The target is a HEAT repeat protein from Firmicutes bacterium ADurb.Bin300.

Target sequence: MIENEKNAYKKYYAENPAALSLKFCNELKELGYEFEVPSQTKGFMPKHKETILPIAIRYYQQAKKDEKNFFLDFFHFKGFDEVIPMLLEDFYSPDTPSLTREFIGETFRLICSEKYIDDYLKILANTELGGQRNSIIALLGKLKSDTAIPLLIAALDEGKNITTNAISALGQYKQPEFRPYFERFLDHENSYYRREAKTALKKLDKQLEKEKKST

Starting minibinder: MKLKIKPVFPLDYYVEFFDEETKELVEAYARIRNGKLSLVSSADKEVVEEVKEKLLKIFKVEDAD

The predicted pose of the binder on its target:
Amino acid sequence: MIENEKNAYKKYYAENPAALSLKFCNELKELGYEFEVPSQTKGFMPKHKETILPIAIRYYQQAKKDEKNFFLDFFHFKGFDEVIPMLLEDFYSPDTPSLTREFIGETFRLICSEKYIDDYLKILANTELGGQRNSIIALLGKLKSDTAIPLLIAALDEGKNITTNAISALGQYKQPEFRPYFERFLDHENSYYRREAKTALKKLDKQLEKEKKST
Amino acid sequence: MKLKIKPVFPLDYYVEFFDEETKELVEAYARIRNGKLSLVSSADKEVVEEVKEKLLKIFKVEDAD
Repeated sequence: MIENEKNAYKKYYAENPAALSLKFCNELKELGYEFEVPSQTKGFMPKHKETILPIAIRYYQQAKKDEKNFFLDFFHFKGFDEVIPMLLEDFYSPDTPSLTREFIGETFRLICSEKYIDDYLKILANTELGGQRNSIIALLGKLKSDTAIPLLIAALDEGKNITTNAISALGQYKQPEFRPYFERFLDHENSYYRREAKTALKKLDKQLEKEKKST
Repeated sequence: MKLKIKPVFPLDYYVEFFDEETKELVEAYARIRNGKLSLVSSADKEVVEEVKEKLLKIFKVEDAD
């Protein structure tokens, strides 16, 4: 598999000799980092954050389109809160491509910070963003934010994957009072809504049975 | 289902397909790392999983998830 990756980068850089990902990798090699392909360089982040993160941020800010996605990989670590303000700015920028905005949302989910819940609530409330909010919905459910509950309930009515993700997120709370929200979808024409509702109810029933055994 | 696949960065692919049930054009970003495929899309999860299964066969790789 590594040979296919080497060939893909070789071809790309032959066609794109000024690529920022190439310059970034050369900068890391000058610092003594050893790797066979550019995609391996994110693996240094757990132990070398203080050295590499400032470099990755600098290249990210210069990168365009699909090269931005390469540098986003360097931020996919729990607790990397310091990049969130910069990524929020890019998330809101009208120049950010839709799929890049989705990658930024996924980056927020992987960082998994509790410090920016108010910012995530603002994103969720902006229904014009549609499915670009999917990772934020999942993140708020994982955090079990009390302040997110009204917006997650409202999202149940939006349709498509927003409804699906809202069911799943509310299911993470395992609160008995949410049962009617899931039961609403058990007979729905959309099979995915039915499946997510059944899963949410299973999680709730399992939690209630666990609580009975603890008494 | 017919997929339009365009390489956009080494082992990163823009993927486009038409969802016959919703009558919508769906976009996804596929990525192969260490022989494993991951997929980012705003489309419904069932449709995304169907596209992922097709991509796994086309690229002859495993699911990252």

All structures and binding outcomes here are computed predictions, not experimental measurements.

## A28E/I32G

In the starting design, our reference, A28 on strand 3 grazes target L99, while I32 makes no lasting target contact. Substituting both is predicted to destabilize the complex severely. The model cannot place the mutant reliably, perhaps because glycine weakens the strand, though either change could be responsible.

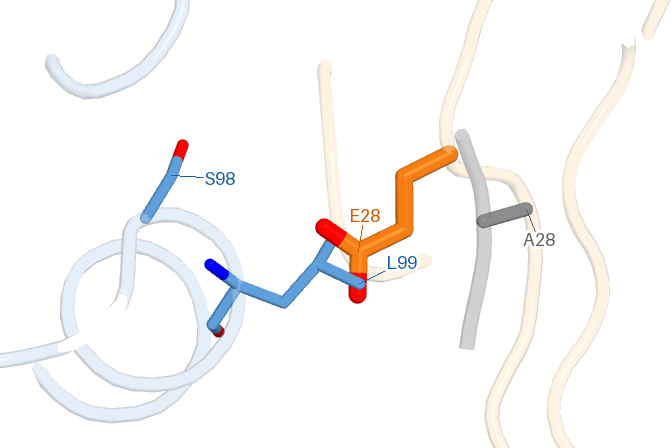
A28E overlaid on the reference pose near target S98 and L99, with the old side chain gray, the new one orange and target residues blue. In every panel, a dashed line is a polar contact in that particular model; some don't hold up in repeat predictions, and the text doesn't count them.

## F9L/L11Y

Binder F9, on strand 1, nestles among target Y9, Y12, S21, E67 and F70; L11, in the following loop, touches target E5 and A8. Predicted affinity decreases sharply. Leucine reaches only target Y12 and F70, and tyrosine only E5, so lost packing is a plausible cause.

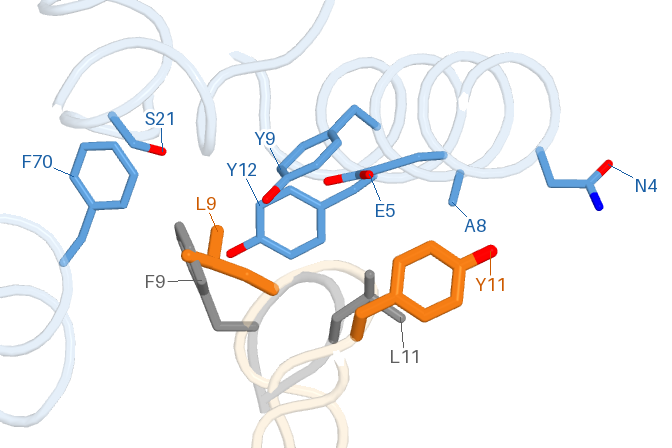
F9L/L11Y with target E5, A8, Y9, Y12 and F70.

## P10L/L11Y

Here L11Y accompanies substitution of loop residue P10, which rests against target A8, Y9 and Y12. This mutant is far less likely to bind, by the model. No dependable arrangement emerges, and the two effects cannot be separated.

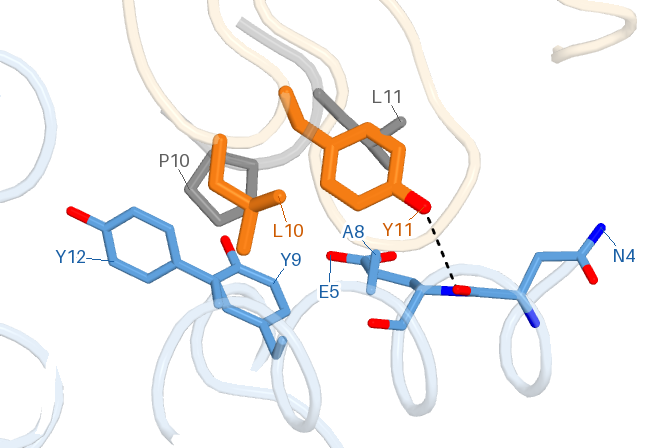
P10L/L11Y beside target E5, A8, Y9 and Y12.

## F9T

Threonine alone replaces binder F9, the ring lodged beside target Y9, Y12 and F70. Predicted binding is reduced. Only the target Y12 contact survives at this position, although binder R33 gains a salt bridge to target D73. Like leucine, threonine seems too small for this aromatic pocket.

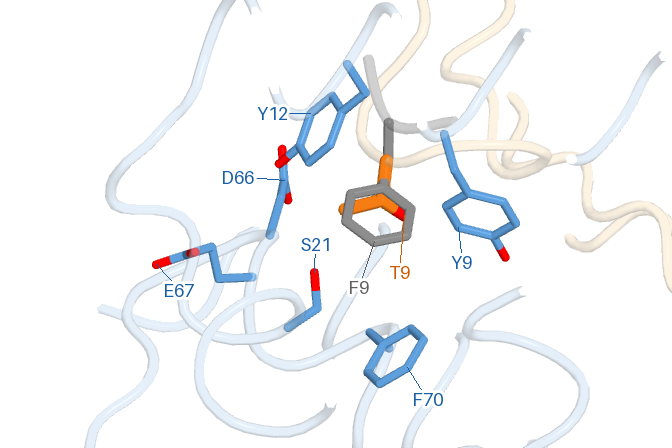
F9T amid target Y9, Y12, S21, E67 and F70.

## P10E

Glutamate takes the place of binder P10 against target A8, Y9 and Y12. The result is a much poorer predicted binder, with no trustworthy docking. Proline probably supplies both a compact nonpolar surface and a backbone restraint that glutamate lacks.

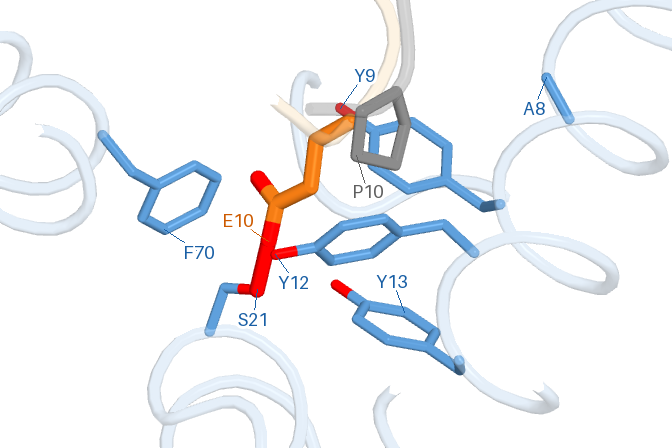
P10E facing target A8, Y9 and Y12.

## R31M/K57E

On strand 3, binder R31 forms a salt bridge with target D73, hydrogen-bonds to the N69 backbone and leans on F103. Helix residue K57 has no persistent target contact. The pair is predicted to stabilize the complex and becomes the reference.

M31 keeps the contact with target F103, while binder R33 now pairs with D73 and binder D19 hydrogen-bonds to target Y192. Binder V8 and L11 let go of target D66 and A8, respectively. Methionine may suit the aromatic neighbor, but this mutant cannot apportion the credit.

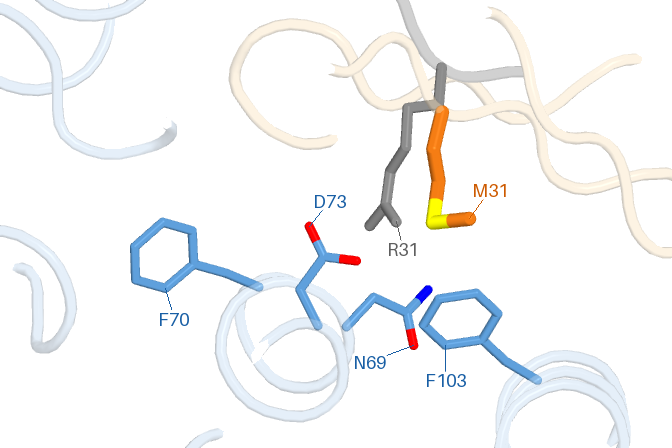
R31M near target N69, D73 and F103.

## S41T

Binder loop residue S41 lies at the edge of contact with target E102, G131 and N134. Adding a methyl group greatly reduces predicted binding. Threonine skims only E102, and binder V40, A43 and K45 lose their respective contacts with target E106, N134 and S168. The branched side chain may displace a closely fitted loop.

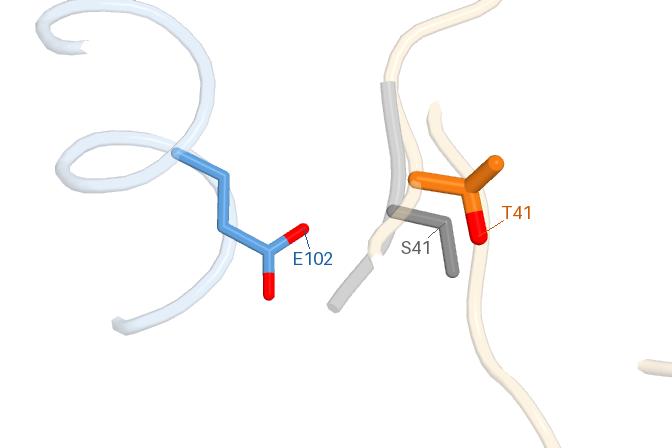
S41T beside target E102.

## D12E

D12, on binder strand 2, just brushes target N69. With glutamate, predicted affinity increases, and the mutant is carried forward as the reference. The longer side chain also grazes target F70, and binder M31 gains contact with target D73. These small changes do not clearly explain the improvement.

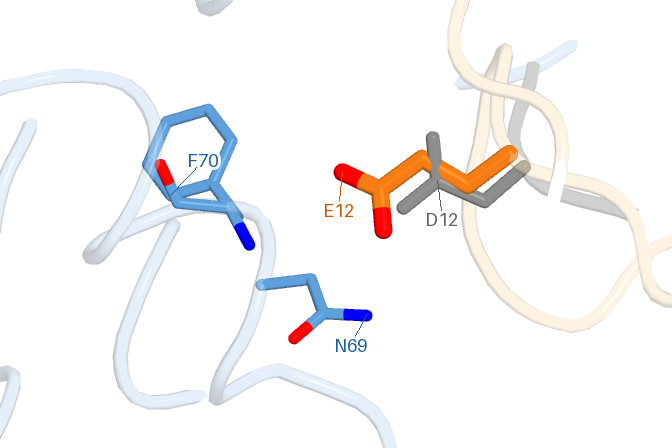
D12E next to target N69 and F70.

## R33K/S42Y

Binder R33, on strand 3, pairs with target D73. Loop residue S42 sits against target G131 and makes backbone hydrogen bonds to E102 and N161. The double mutant is a poorer predicted binder.

The binder shifts, and the salt bridge and both hydrogen bonds disappear. Binder K33 lies near the like charge of target K42, while Y42 touches target S98, L99, G131 and Q132. Either repulsion or tyrosine's bulk could be at fault.

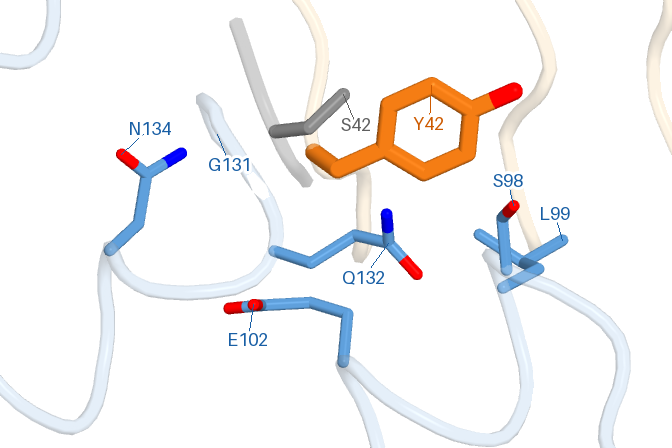
S42Y with target S98, L99, E102, G131 and Q132.

## E46Y

On the binder helix, E46 contacts target Y192 and forms a salt bridge with R195, but also sits near negatively charged E196. Tyrosine makes a better predicted binder, which becomes the reference.

Its ring lies against target T164, Y192, R195 and E196, and it hydrogen-bonds to E196. Binder K45 gains hydrogen bonds to target N165 and S168, though D19 and D44 lose theirs to target Y192 and N161. Broader packing and relief of repulsion apparently outweigh the lost salt bridge.

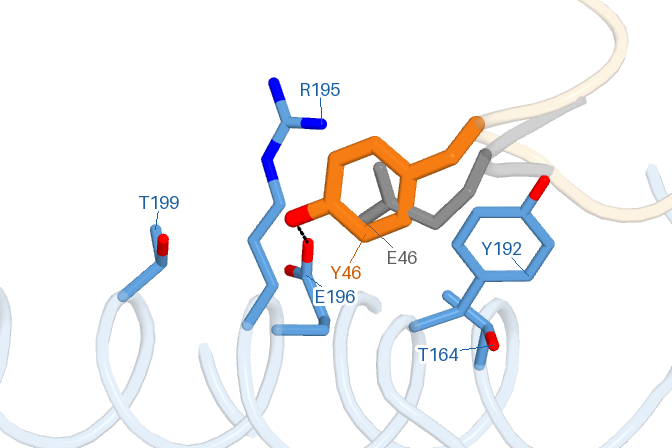
E46Y among target T164, Y192, R195 and E196.

## M31R

Binder M31, now touching target N69, D73 and F103, reverts to arginine while E57 stays. The reversion is predicted to destabilize the complex. Arginine regains its salt bridge to target D73 but loses N69, and binder F9 slips away from target S21 and E67. This supports methionine as a contributor to the earlier gain, probably through better fit.

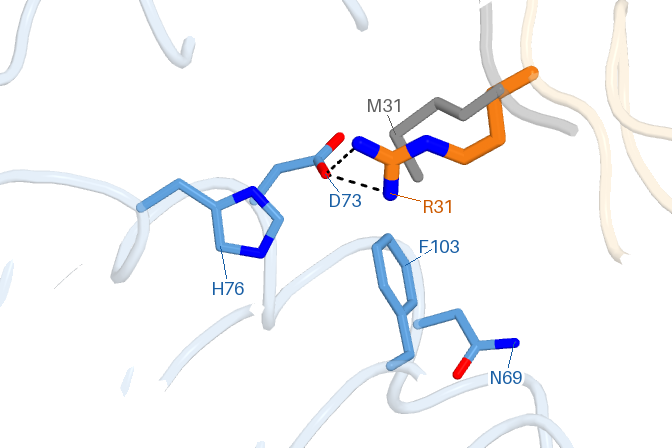
M31R with target N69, D73 and F103.

## L11Y/K45E

Binder L11 now touches only target E5. Helix residue K45 forms a salt bridge with target E196 and hydrogen-bonds to S168 and, through its backbone, N165. Predicted affinity decreases steeply.

Binder Y11 adds a hydrogen bond to the target E5 backbone, but E45 loses lysine's bonds and sets a negative charge near target E196. Repulsion is a natural explanation, although L11Y has appeared only in much weaker predicted binders and may share the blame.

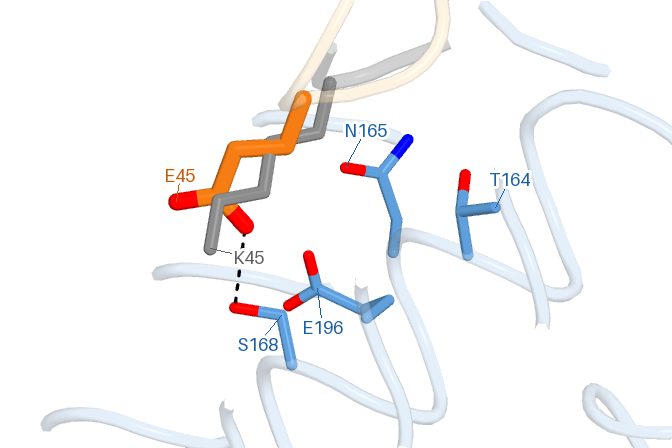
K45E near target N165, S168 and E196.

## D44S/Y46W

Binder loop residue D44 hydrogen-bonds to target T164 and touches Y192, while binder Y46 spans target T164, Y192, R195 and E196. By the model, this mutant is much less likely to bind.

Both positions lose target T164, although tryptophan keeps the E196 hydrogen bond and serine's backbone finds target N161. Farther away, binder E27, M31 and V40 lose contacts, suggesting that the larger ring may alter how the binder sits.

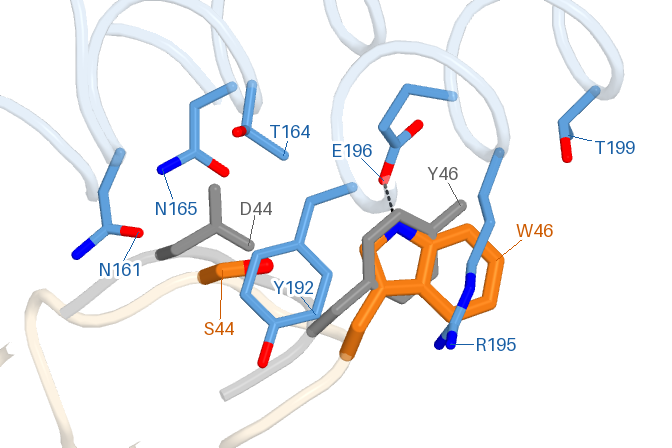
D44S/Y46W with target N161, T164, Y192, R195 and E196.

## P10I

Isoleucine replaces binder P10 on the patch formed by target A8, Y9 and Y12. Predicted binding is reduced. All three contacts remain, but binder F9 loses target S21 and V40 loses target E102. A nonpolar side chain seems insufficient without proline's hold on the loop.

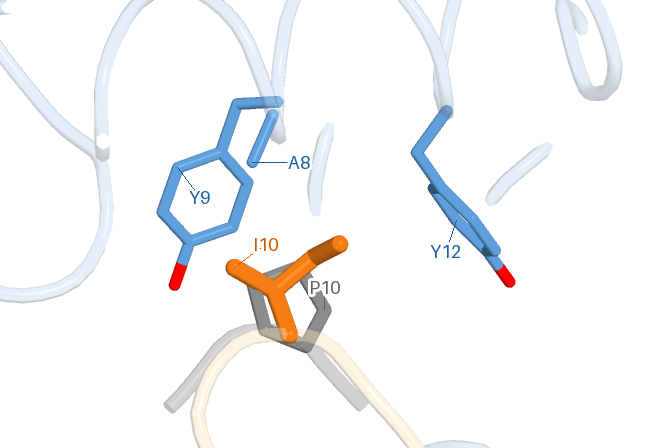
P10I against target A8, Y9 and Y12.

## N34H

Binder loop residue N34 makes only glancing contact with target E5. Histidine leaves predicted binding essentially unchanged, so the reference stands. It settles against target Q40, and binder T22 reaches target K160, but these contacts appear to add little.

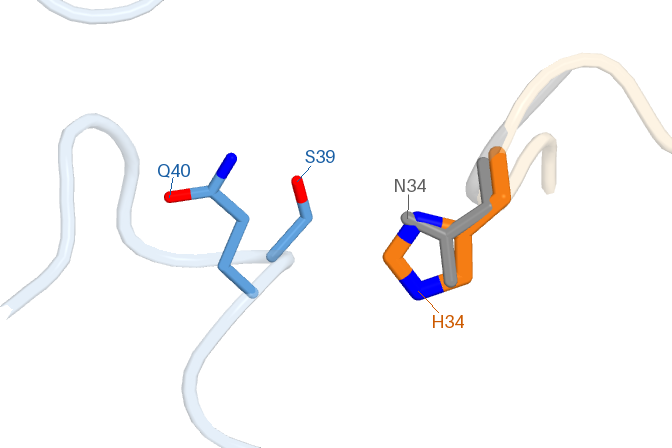
N34H near target S39 and Q40.

## E12A/D44S

Binder E12 skims target N69 and F70, and D44 hydrogen-bonds to target T164. Predicted affinity stays about the same, and neither substitution is kept.

Binder A12 makes no lasting contact and S44 touches target N161, while binder E21 gains contacts with target K160 and N190, possibly compensating. Tolerance of D44S here points toward Y46W as the earlier problem, without proving it.

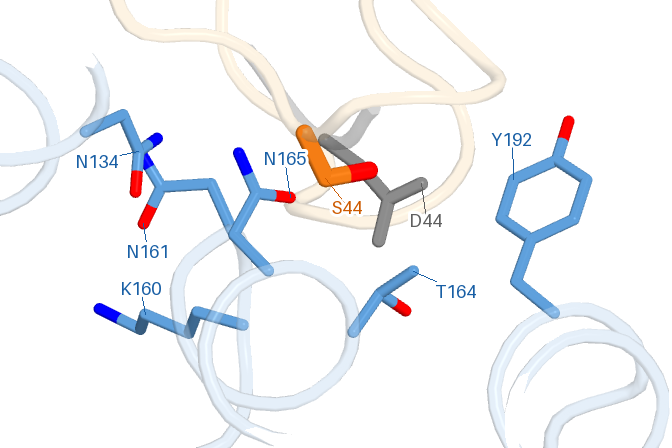
D44S among target N161, T164 and Y192.

## E49M

E49, on the binder helix, only just reaches target R195. With methionine, predicted binding is about level, and the reference is retained. The contact remains marginal, suggesting that charge matters little here.

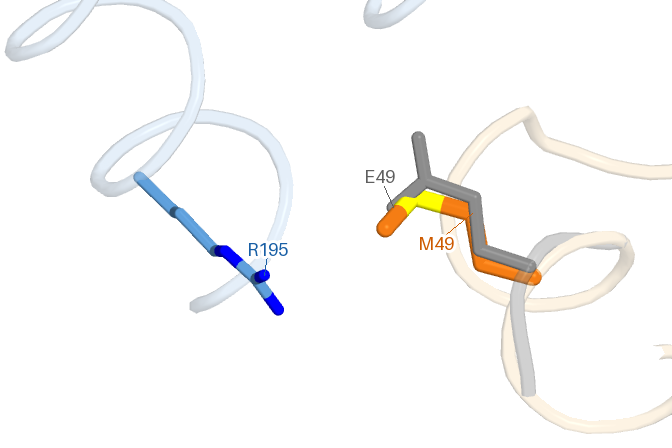
E49M beside target R195.

## E24K

Strand 3 residue E24 paired with target K160 in the starting design but now merely grazes it. Reversing its charge has no appreciable effect on predicted affinity, and is not adopted. Lysine makes no lasting target contact, consistent with a peripheral position.

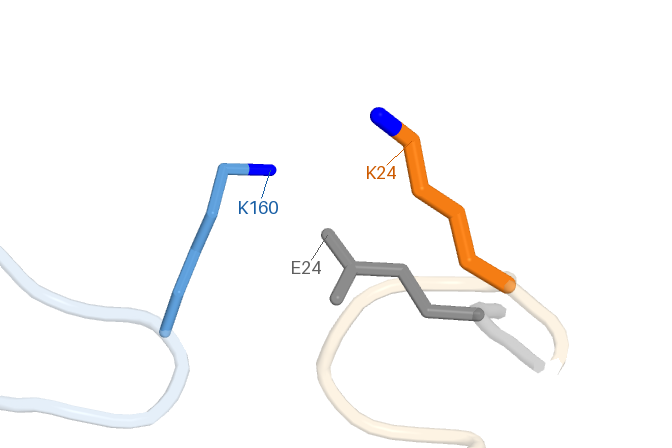
E24K near target K160.

## What the predictions favor

The best design carries D12E/R31M/E46Y/K57E. It is a far better predicted binder than the start, with a confidently modelled interface.

Final sequence: MKLKIKPVFPLEYYVEFFDEETKELVEAYAMIRNGKLSLVSSADKYVVEEVKEKLLEIFKVEDAD

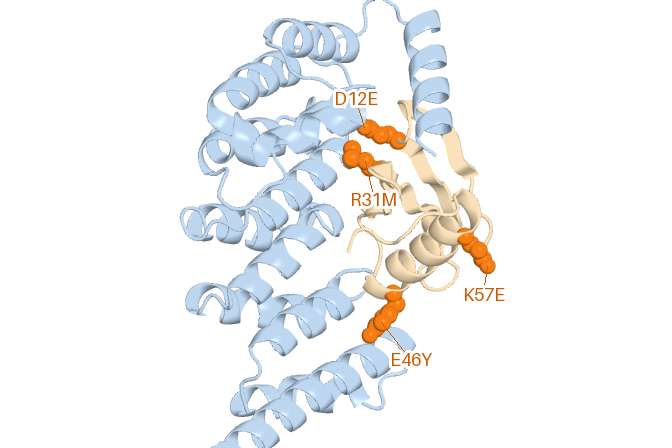
The final complex, with the target pale blue, the binder pale orange and side chains that differ from the start as orange spheres.

Against the aromatic patch of target Y9, Y12 and F70, the predictions favor phenylalanine at binder position 9 and proline at 10. In the middle, they prefer methionine at 31 against target N69 and F103, with binder R33 supplying the charge for target D73. Binder Y14, E27 and Y29 cover target L99 but were not varied. Glutamate is preferred to aspartate at binder position 12, for unclear reasons.

The binder loop that hydrogen-bonds through its backbone to target E102, N134 and N161 appears to need small residues, with serine at 41 and probably 42. On the helix, the predictions favor tyrosine at 46 against target Y192 and R195, and probably lysine at 45 opposite target E196.

They argue against shrinking binder F9, replacing P10, adding bulk at S41 or placing acidic side chains near target E196. L11Y, Y46W, A28E/I32G and R33K/S42Y are also suspect, though none of these substitutions was tested alone. Binder positions 24, 34 and 49 tolerate the changes tried, without predicted gain.